A cysteine, the second of an adjacent pair in a loop, marked the binding site on the target, a DUF4952 domain-containing protein from Aquimarina. The starting design, an 82-residue minibinder, met it with helices 2 and 3, which also lay across the neighbouring strands. All structures and outcomes here were computed, with each verdict resting on a prediction and none on an experiment.

Target sequence: MIRLLFIFIILFYSCTNSTILQCGDLLSLYAEKPVELEFLECSKEKGQVILRSKYRVSGKDSKKIEQVLISKYGLGKLKFNCCGWESEKYGQINPSKIKAINPNFSILITMYGNAEKKDKNNTIYIEKNRNKIPYFYVIVEIVEV

Starting design, the first reference for comparison: EEEVIAELRAAVKRVLGNDGGSLEERYEAARKLLSDVLEEQNRADPSNEHAREIYADFFEILKRYLRRLRRQIALERRRQAQ

Structure prediction before any mutation:
Amino acid sequence: MIRLLFIFIILFYSCTNSTILQCGDLLSLYAEKPVELEFLECSKEKGQVILRSKYRVSGKDSKKIEQVLISKYGLGKLKFNCCGWESEKYGQINPSKIKAINPNFSILITMYGNAEKKDKNNTIYIEKNRNKIPYFYVIVEIVEV
Amino acid sequence: EEEVIAELRAAVKRVLGNDGGSLEERYEAARKLLSDVLEEQNRADPSNEHAREIYADFFEILKRYLRRLRRQIALERRRQAQ
């Protein structure tokens, strides 16, 4: 009886105390995630980048997401270069939740879309209509300054 | 066709192995080479399946390299802004 109660108390304490970053949907955990973004994966990284998460959004919704990331995260406007869309600069934010964990942590954000398509004969051509690009990707990283 | 492929392969190796230029210079060289690969694909005999596969491989290699350089440039600029 008493031994089972101690085990339960120890497990409860372990579950309620975390001082480390959680790898996962970093926007939902530490910022705000637009509904159009689909979380794909998170990985732990080595060096200056601590965690990296990847999202996707349809080409049709990519302009809306670009504007949100520009306004909320300071993302640079997407520019078309051969052979896709890339931001001219990463966005950066310092959410209070991240600063509470470690004041040297920041969130970096970028967005890109690949305009190349392969046909059945392995010929590559460039999709000129941004709305027809199947997916744009958003990369969210927690970095240590 | 074979001569063009050999020249492009050598150019890809040279771009990927270059550690002497700035990150931005390496980015621009790789981006130009990516355009050159696409142009050579468009000039090639469309019935040459082997050549098309090789051009697609070069394109994918260069796209991955360009994405890596973009990330490195962003991290470098953040470090310089401190």

## Candidate 1: E53Q

The binder's E53, on helix 3, only grazed target N122. Replacing it with glutamine left predicted binding about the same. Q53 formed a hydrogen bond to N122, apparently of little net value, and the change was not kept.

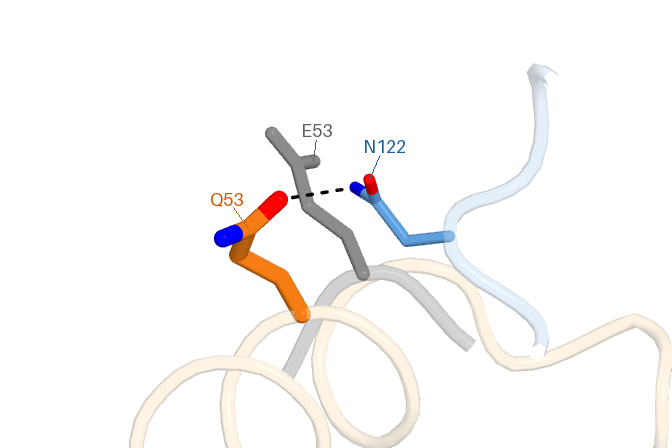
E53Q beside target N122, with the old side chain gray, the new one orange and target residues blue. In every panel, a dashed line is a polar contact in that particular model; some don't hold up in repeat predictions, and the text doesn't count them.

## Candidate 2: R71Y

Binder R71, on helix 3, made a salt bridge with target E141 while sitting near the target's positively charged R52. With tyrosine there, predicted binding was weaker. The ring only brushed target R52, Y90 and E141, so the salt bridge was probably given up for too little packing.

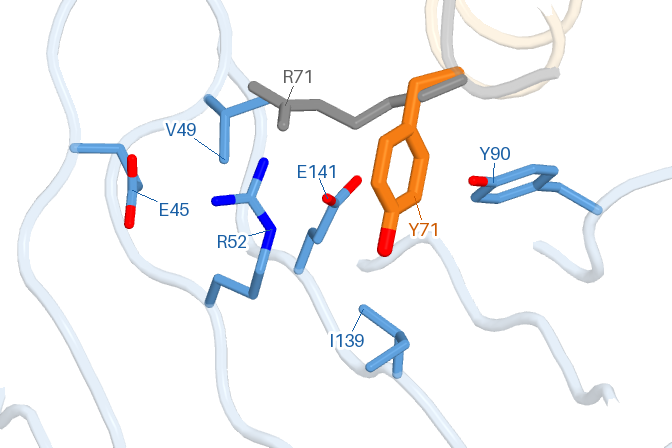
R71Y among target R52, Y90 and E141.

## Candidate 3: R52E

The binder's own R52, on helix 3, rested against target N121 and hydrogen-bonded to its backbone. The charge-reversed candidate was predicted to bind more weakly. E52 hardly reached target N122 and I124. A glutamate side chain is shorter and cannot donate that hydrogen bond, which may explain the loss.

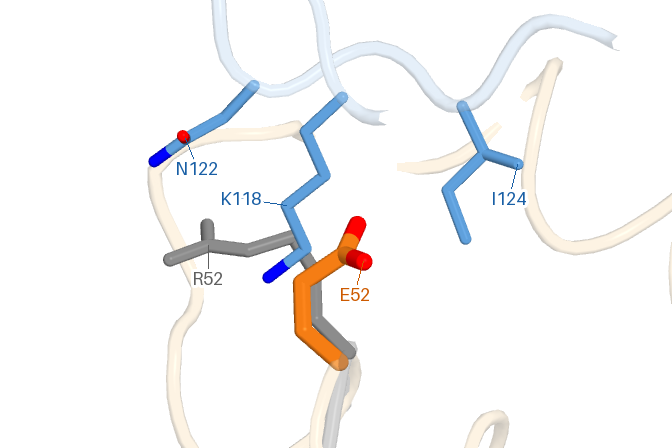
R52E near target K118, N122 and I124, with the old binder laid onto the new pose.

## Candidate 4: A56V

On helix 3, binder A56 lay just within reach of target K118, N122 and I124. Valine made no appreciable difference to predicted binding. V56 packed against I124, and binder E60 gained a salt bridge with K118, but the added contacts did not translate into a benefit.

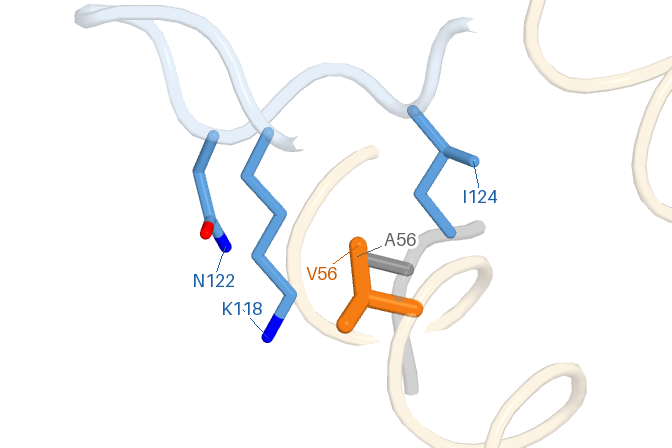
A56V facing target K118, N122 and I124.

## Candidate 5: K63S+R67E

In mid-helix 3, binder K63 hydrogen-bonded to target N114 and the C83 backbone and formed a salt bridge with E116. Binder R67 lay against target Y112. Predicted binding was far weaker after both were changed. The binder could not be placed reliably, so no new contacts could be read. Losing the lysine's polar network was a plausible cause, though the two changes were not separated.

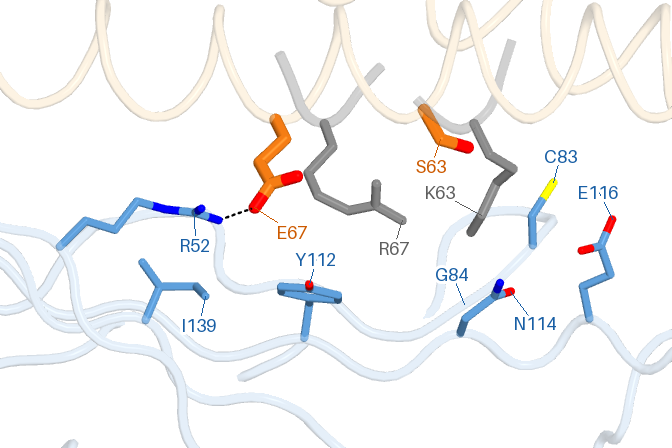
K63S+R67E with target C83, Y112, N114 and E116.

## Candidate 6: L38F+R67K+R71Y+R79E

Binder L38, on helix 2, packed against target I124 and I126. On helix 3, R67 met target Y112, R71 paired with target E141, and R79 skimmed target Q48. This candidate was predicted to bind far more weakly, and its position was uncertain. R71Y had been unfavorable alone, but the share of the other changes was unknown.

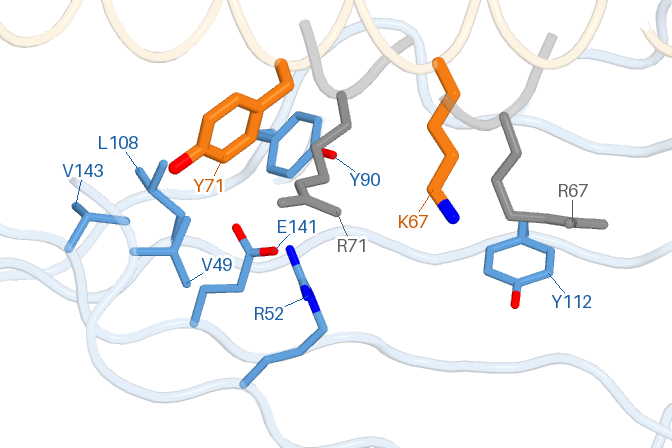
R71Y and R67K with target Y90, Y112 and E141.

## Candidate 7: Y27R+R52Y

Binder Y27, on helix 2, hydrogen-bonded to target E86, and binder R52 to the backbone of target N121. Changing both made predicted binding far weaker. No dependable arrangement emerged, perhaps because two widely separated attachments were disturbed at once.

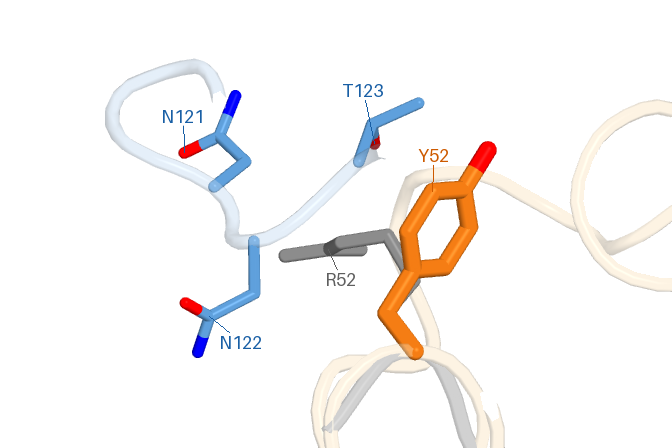
R52Y by target N121, N122 and T123, with the variant laid onto the earlier design's pose.

## Candidate 8: K63V

Here the binder's K63, partner of target C83, N114 and E116, was changed alone. Predicted binding was far weaker, with no trustworthy placement. Valine is short and nonpolar, and suits a helix less well, so the likely lesson was that this position needed lysine's reach and charge.

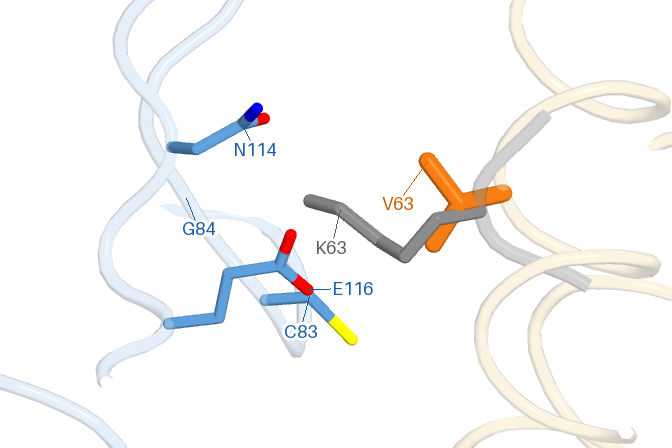
K63V opposite target C83, N114 and E116.

## Candidate 9: Q82W

The binder's terminal loop residue, Q82, leaned on target V145. With tryptophan, the design was predicted to bind about as tightly as before. W82 found no consistent partner, suggesting that this position contributed little. The starting design was still the reference.

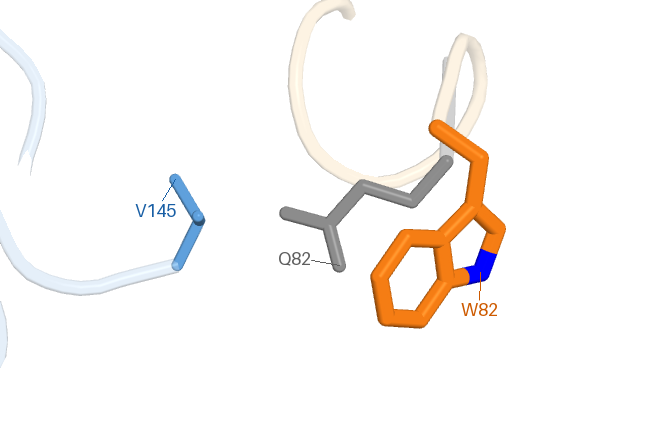
Q82W near target V145.

## Candidate 10: R52K+R71L

Binder R52 held the backbone of target N121, while binder R71 sat by the target's E141 and R52. Predicted binding was far stronger with this pair of changes, and the candidate became the reference.

K52 hydrogen-bonded to target T123, and L71 packed against target Y90 and E141. Binder R70 gained a hydrogen bond to target S87, while binder R78 lost one to target Q92 and came near target K99. Leucine plausibly relieved charge repulsion while supplying the packing that tyrosine had not, although neither change was tested alone.

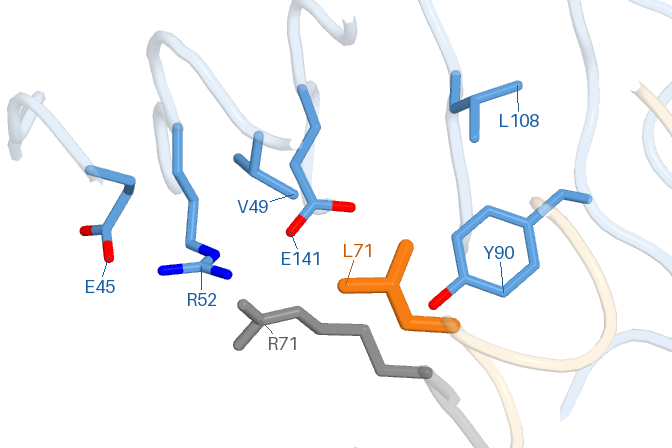
R71L among target R52, Y90, L108 and E141.

## Candidate 11: R67K+L75M

Along helix 3, binder R67 contacted target Y112, and binder L75 contacted target Q48 and V143. The candidate was predicted to bind far more weakly than the new reference. K67 still met Y112, and M75 kept Q48 but lost V143. These small differences did not explain so large a drop.

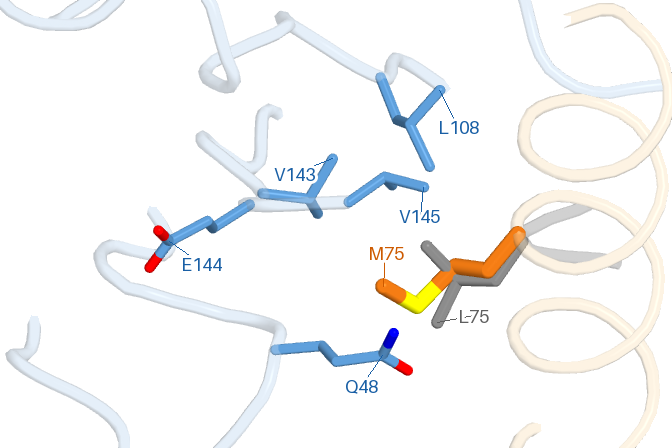
L75M with target Q48, V143 and V145.

## Candidate 12: E53Q

In this reference too, binder E53 made only glancing contact with target N122. Predicted binding was essentially unchanged by glutamine. Q53 had no stable partner, and binder K52 traded its hydrogen bond to target T123 for one to the N121 backbone, possibly an even exchange. The reference stood.

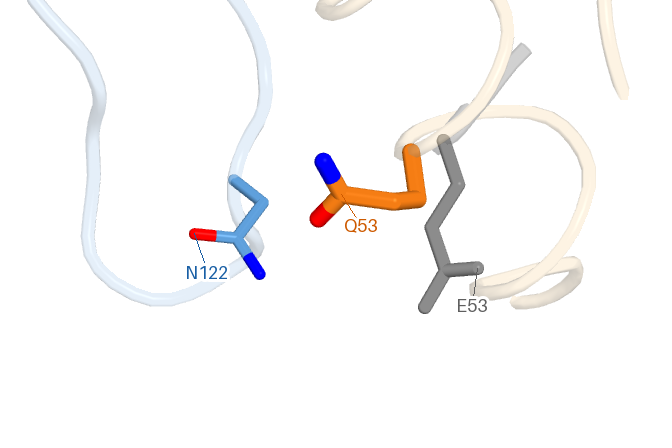
E53Q near target N122.

## Candidate 13: K52Y+R77F

Binder K52 hydrogen-bonded to target T123, and R77, late in helix 3, grazed target E88 and K89. The two aromatic replacements gave weaker predicted binding. Y52 lay against target N122 and T123 without the hydrogen bond, and F77 had no lasting contact. This fitted a preference for a flexible, positive donor at position 52, though R77F may have contributed.

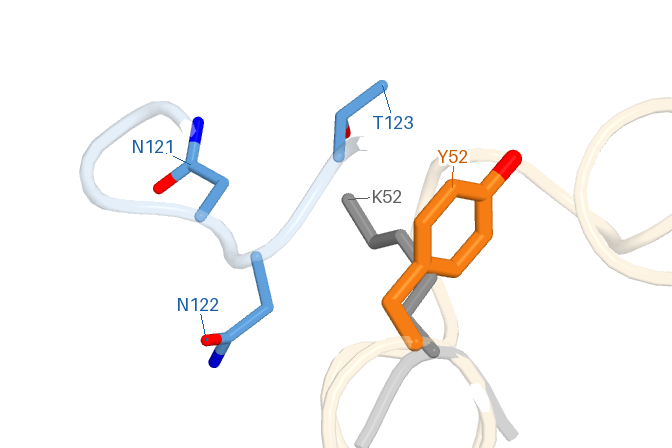
K52Y beside target N121, N122 and T123.

## Candidate 14: R78L

Near the end of helix 3, binder R78 hydrogen-bonded to target S106 and touched V145, but lay close to the target's positive K99. The leucine version was predicted to bind more tightly and became the reference. L78 retained the V145 contact. Removing the repulsion while keeping nonpolar packing probably outweighed the lost hydrogen bond.

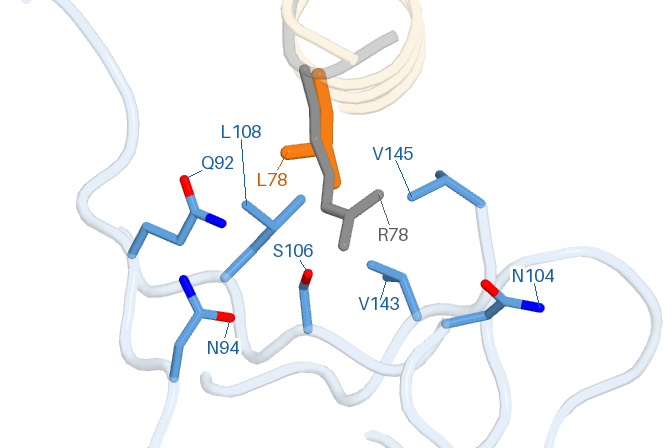
R78L with target Q92, S106, L108 and V145.

## Candidate 15: Y27R+S35D+K63S+L75M

On helix 2, binder Y27 bonded to target E86 and binder S35 brushed target C82. On helix 3, K63 engaged target C83, N114 and E116, and L75 met target V143. Together, the four changes left predicted binding far weaker.

R27 and D35 scarcely touched the target, S63 had no stable contact, and binder R31 came off target N81, although M75 packed against target V143 and V145. Given K63V, losing the lysine was the leading suspect.

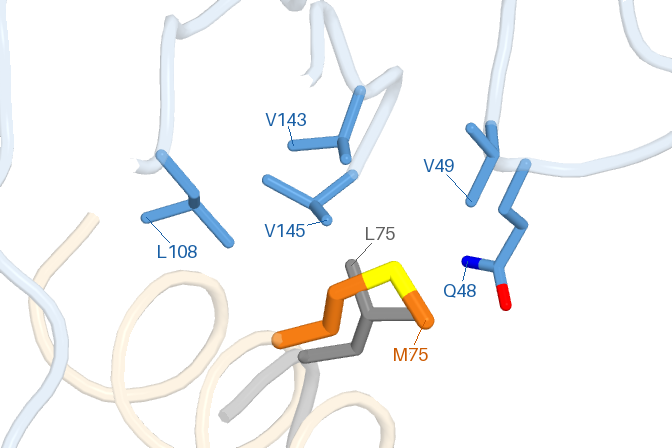
L75M among target Q48, V143 and V145.

## Candidate 16: L34Q+Q41N+L75I+A81Q

On helix 2, binder L34 covered target C82 and C83, while Q41 lay against target T123 and I124 and bonded to the latter's backbone. On helix 3, L75 touched target V143 and A81 had no regular partner. Predicted binding was stronger, and all four changes were kept.

N41 hydrogen-bonded to the backbones of target N122 and I124, and I75 packed against target Q48 and V143. Q34 kept target C83, and Q81 just reached target Q92. Binder R31 gained a salt bridge with target E86, and binder N42 a bond to the target's I124 backbone. Binder K63 lost both hydrogen bonds but kept its salt bridge. The added backbone bonds may have helped, but no single change could be credited.

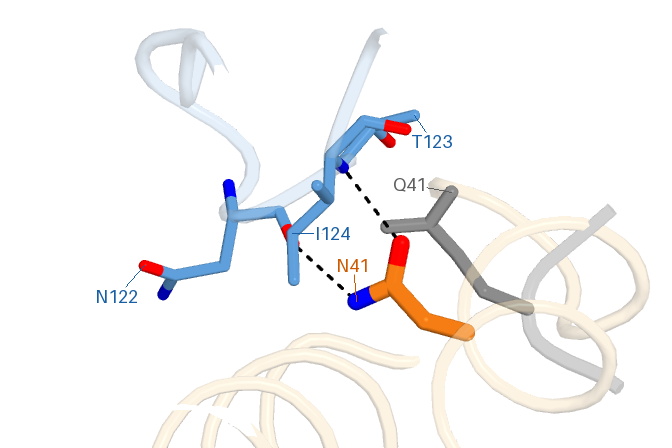
Q41N alongside target N122, T123 and I124.

## What this target wants

Candidate 16 was the best design overall, predicted to bind far more tightly than the start, with a confidently modelled interface. It carried L34Q+Q41N+R52K+R71L+L75I+R78L+A81Q.

Final sequence: EEEVIAELRAAVKRVLGNDGGSLEERYEAARKLQSDVLEENNRADPSNEHAKEIYADFFEILKRYLRRLRLQIAIERLRQQQ

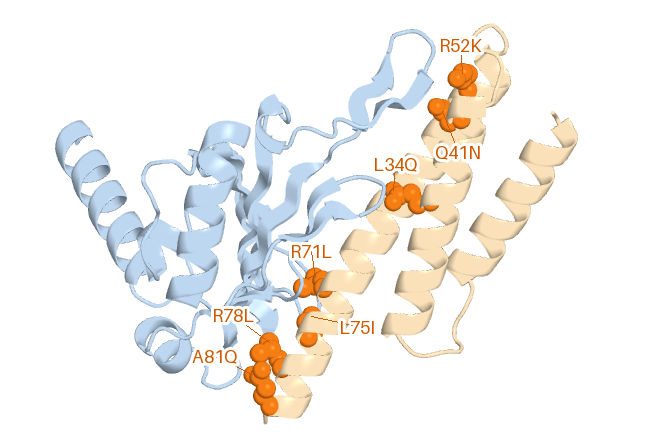
The final complex, with the target pale blue, the binder pale orange and side chains that differ from the start as orange spheres.

At the centre, the predictions favored a long, positive side chain at binder position 63, facing target E116. Every candidate lacking that lysine fared far worse. Nearby, binder F59 covered target C83 and I124, and binder R70 engaged target E86, S87 and Y90, though neither was varied. Binder R67 on target Y112, L38 on target I124 and I126, and Y27 on target E86 were changed only in unfavorable combinations, so their individual importance remained uncertain.

Along target N122 to I124, the favored design offered hydrogen-bonding side chains: amides at binder positions 41 and 42 and lysine at 52. Toward target Y90, V143 and V145, the predictions favored medium-sized aliphatic side chains at binder positions 71, 75 and 78, with only L78 tested in isolation. They argued against shortening binder K63, placing glutamate at 52 or tyrosine at 71, and leaving a positive charge at 78 beside target K99.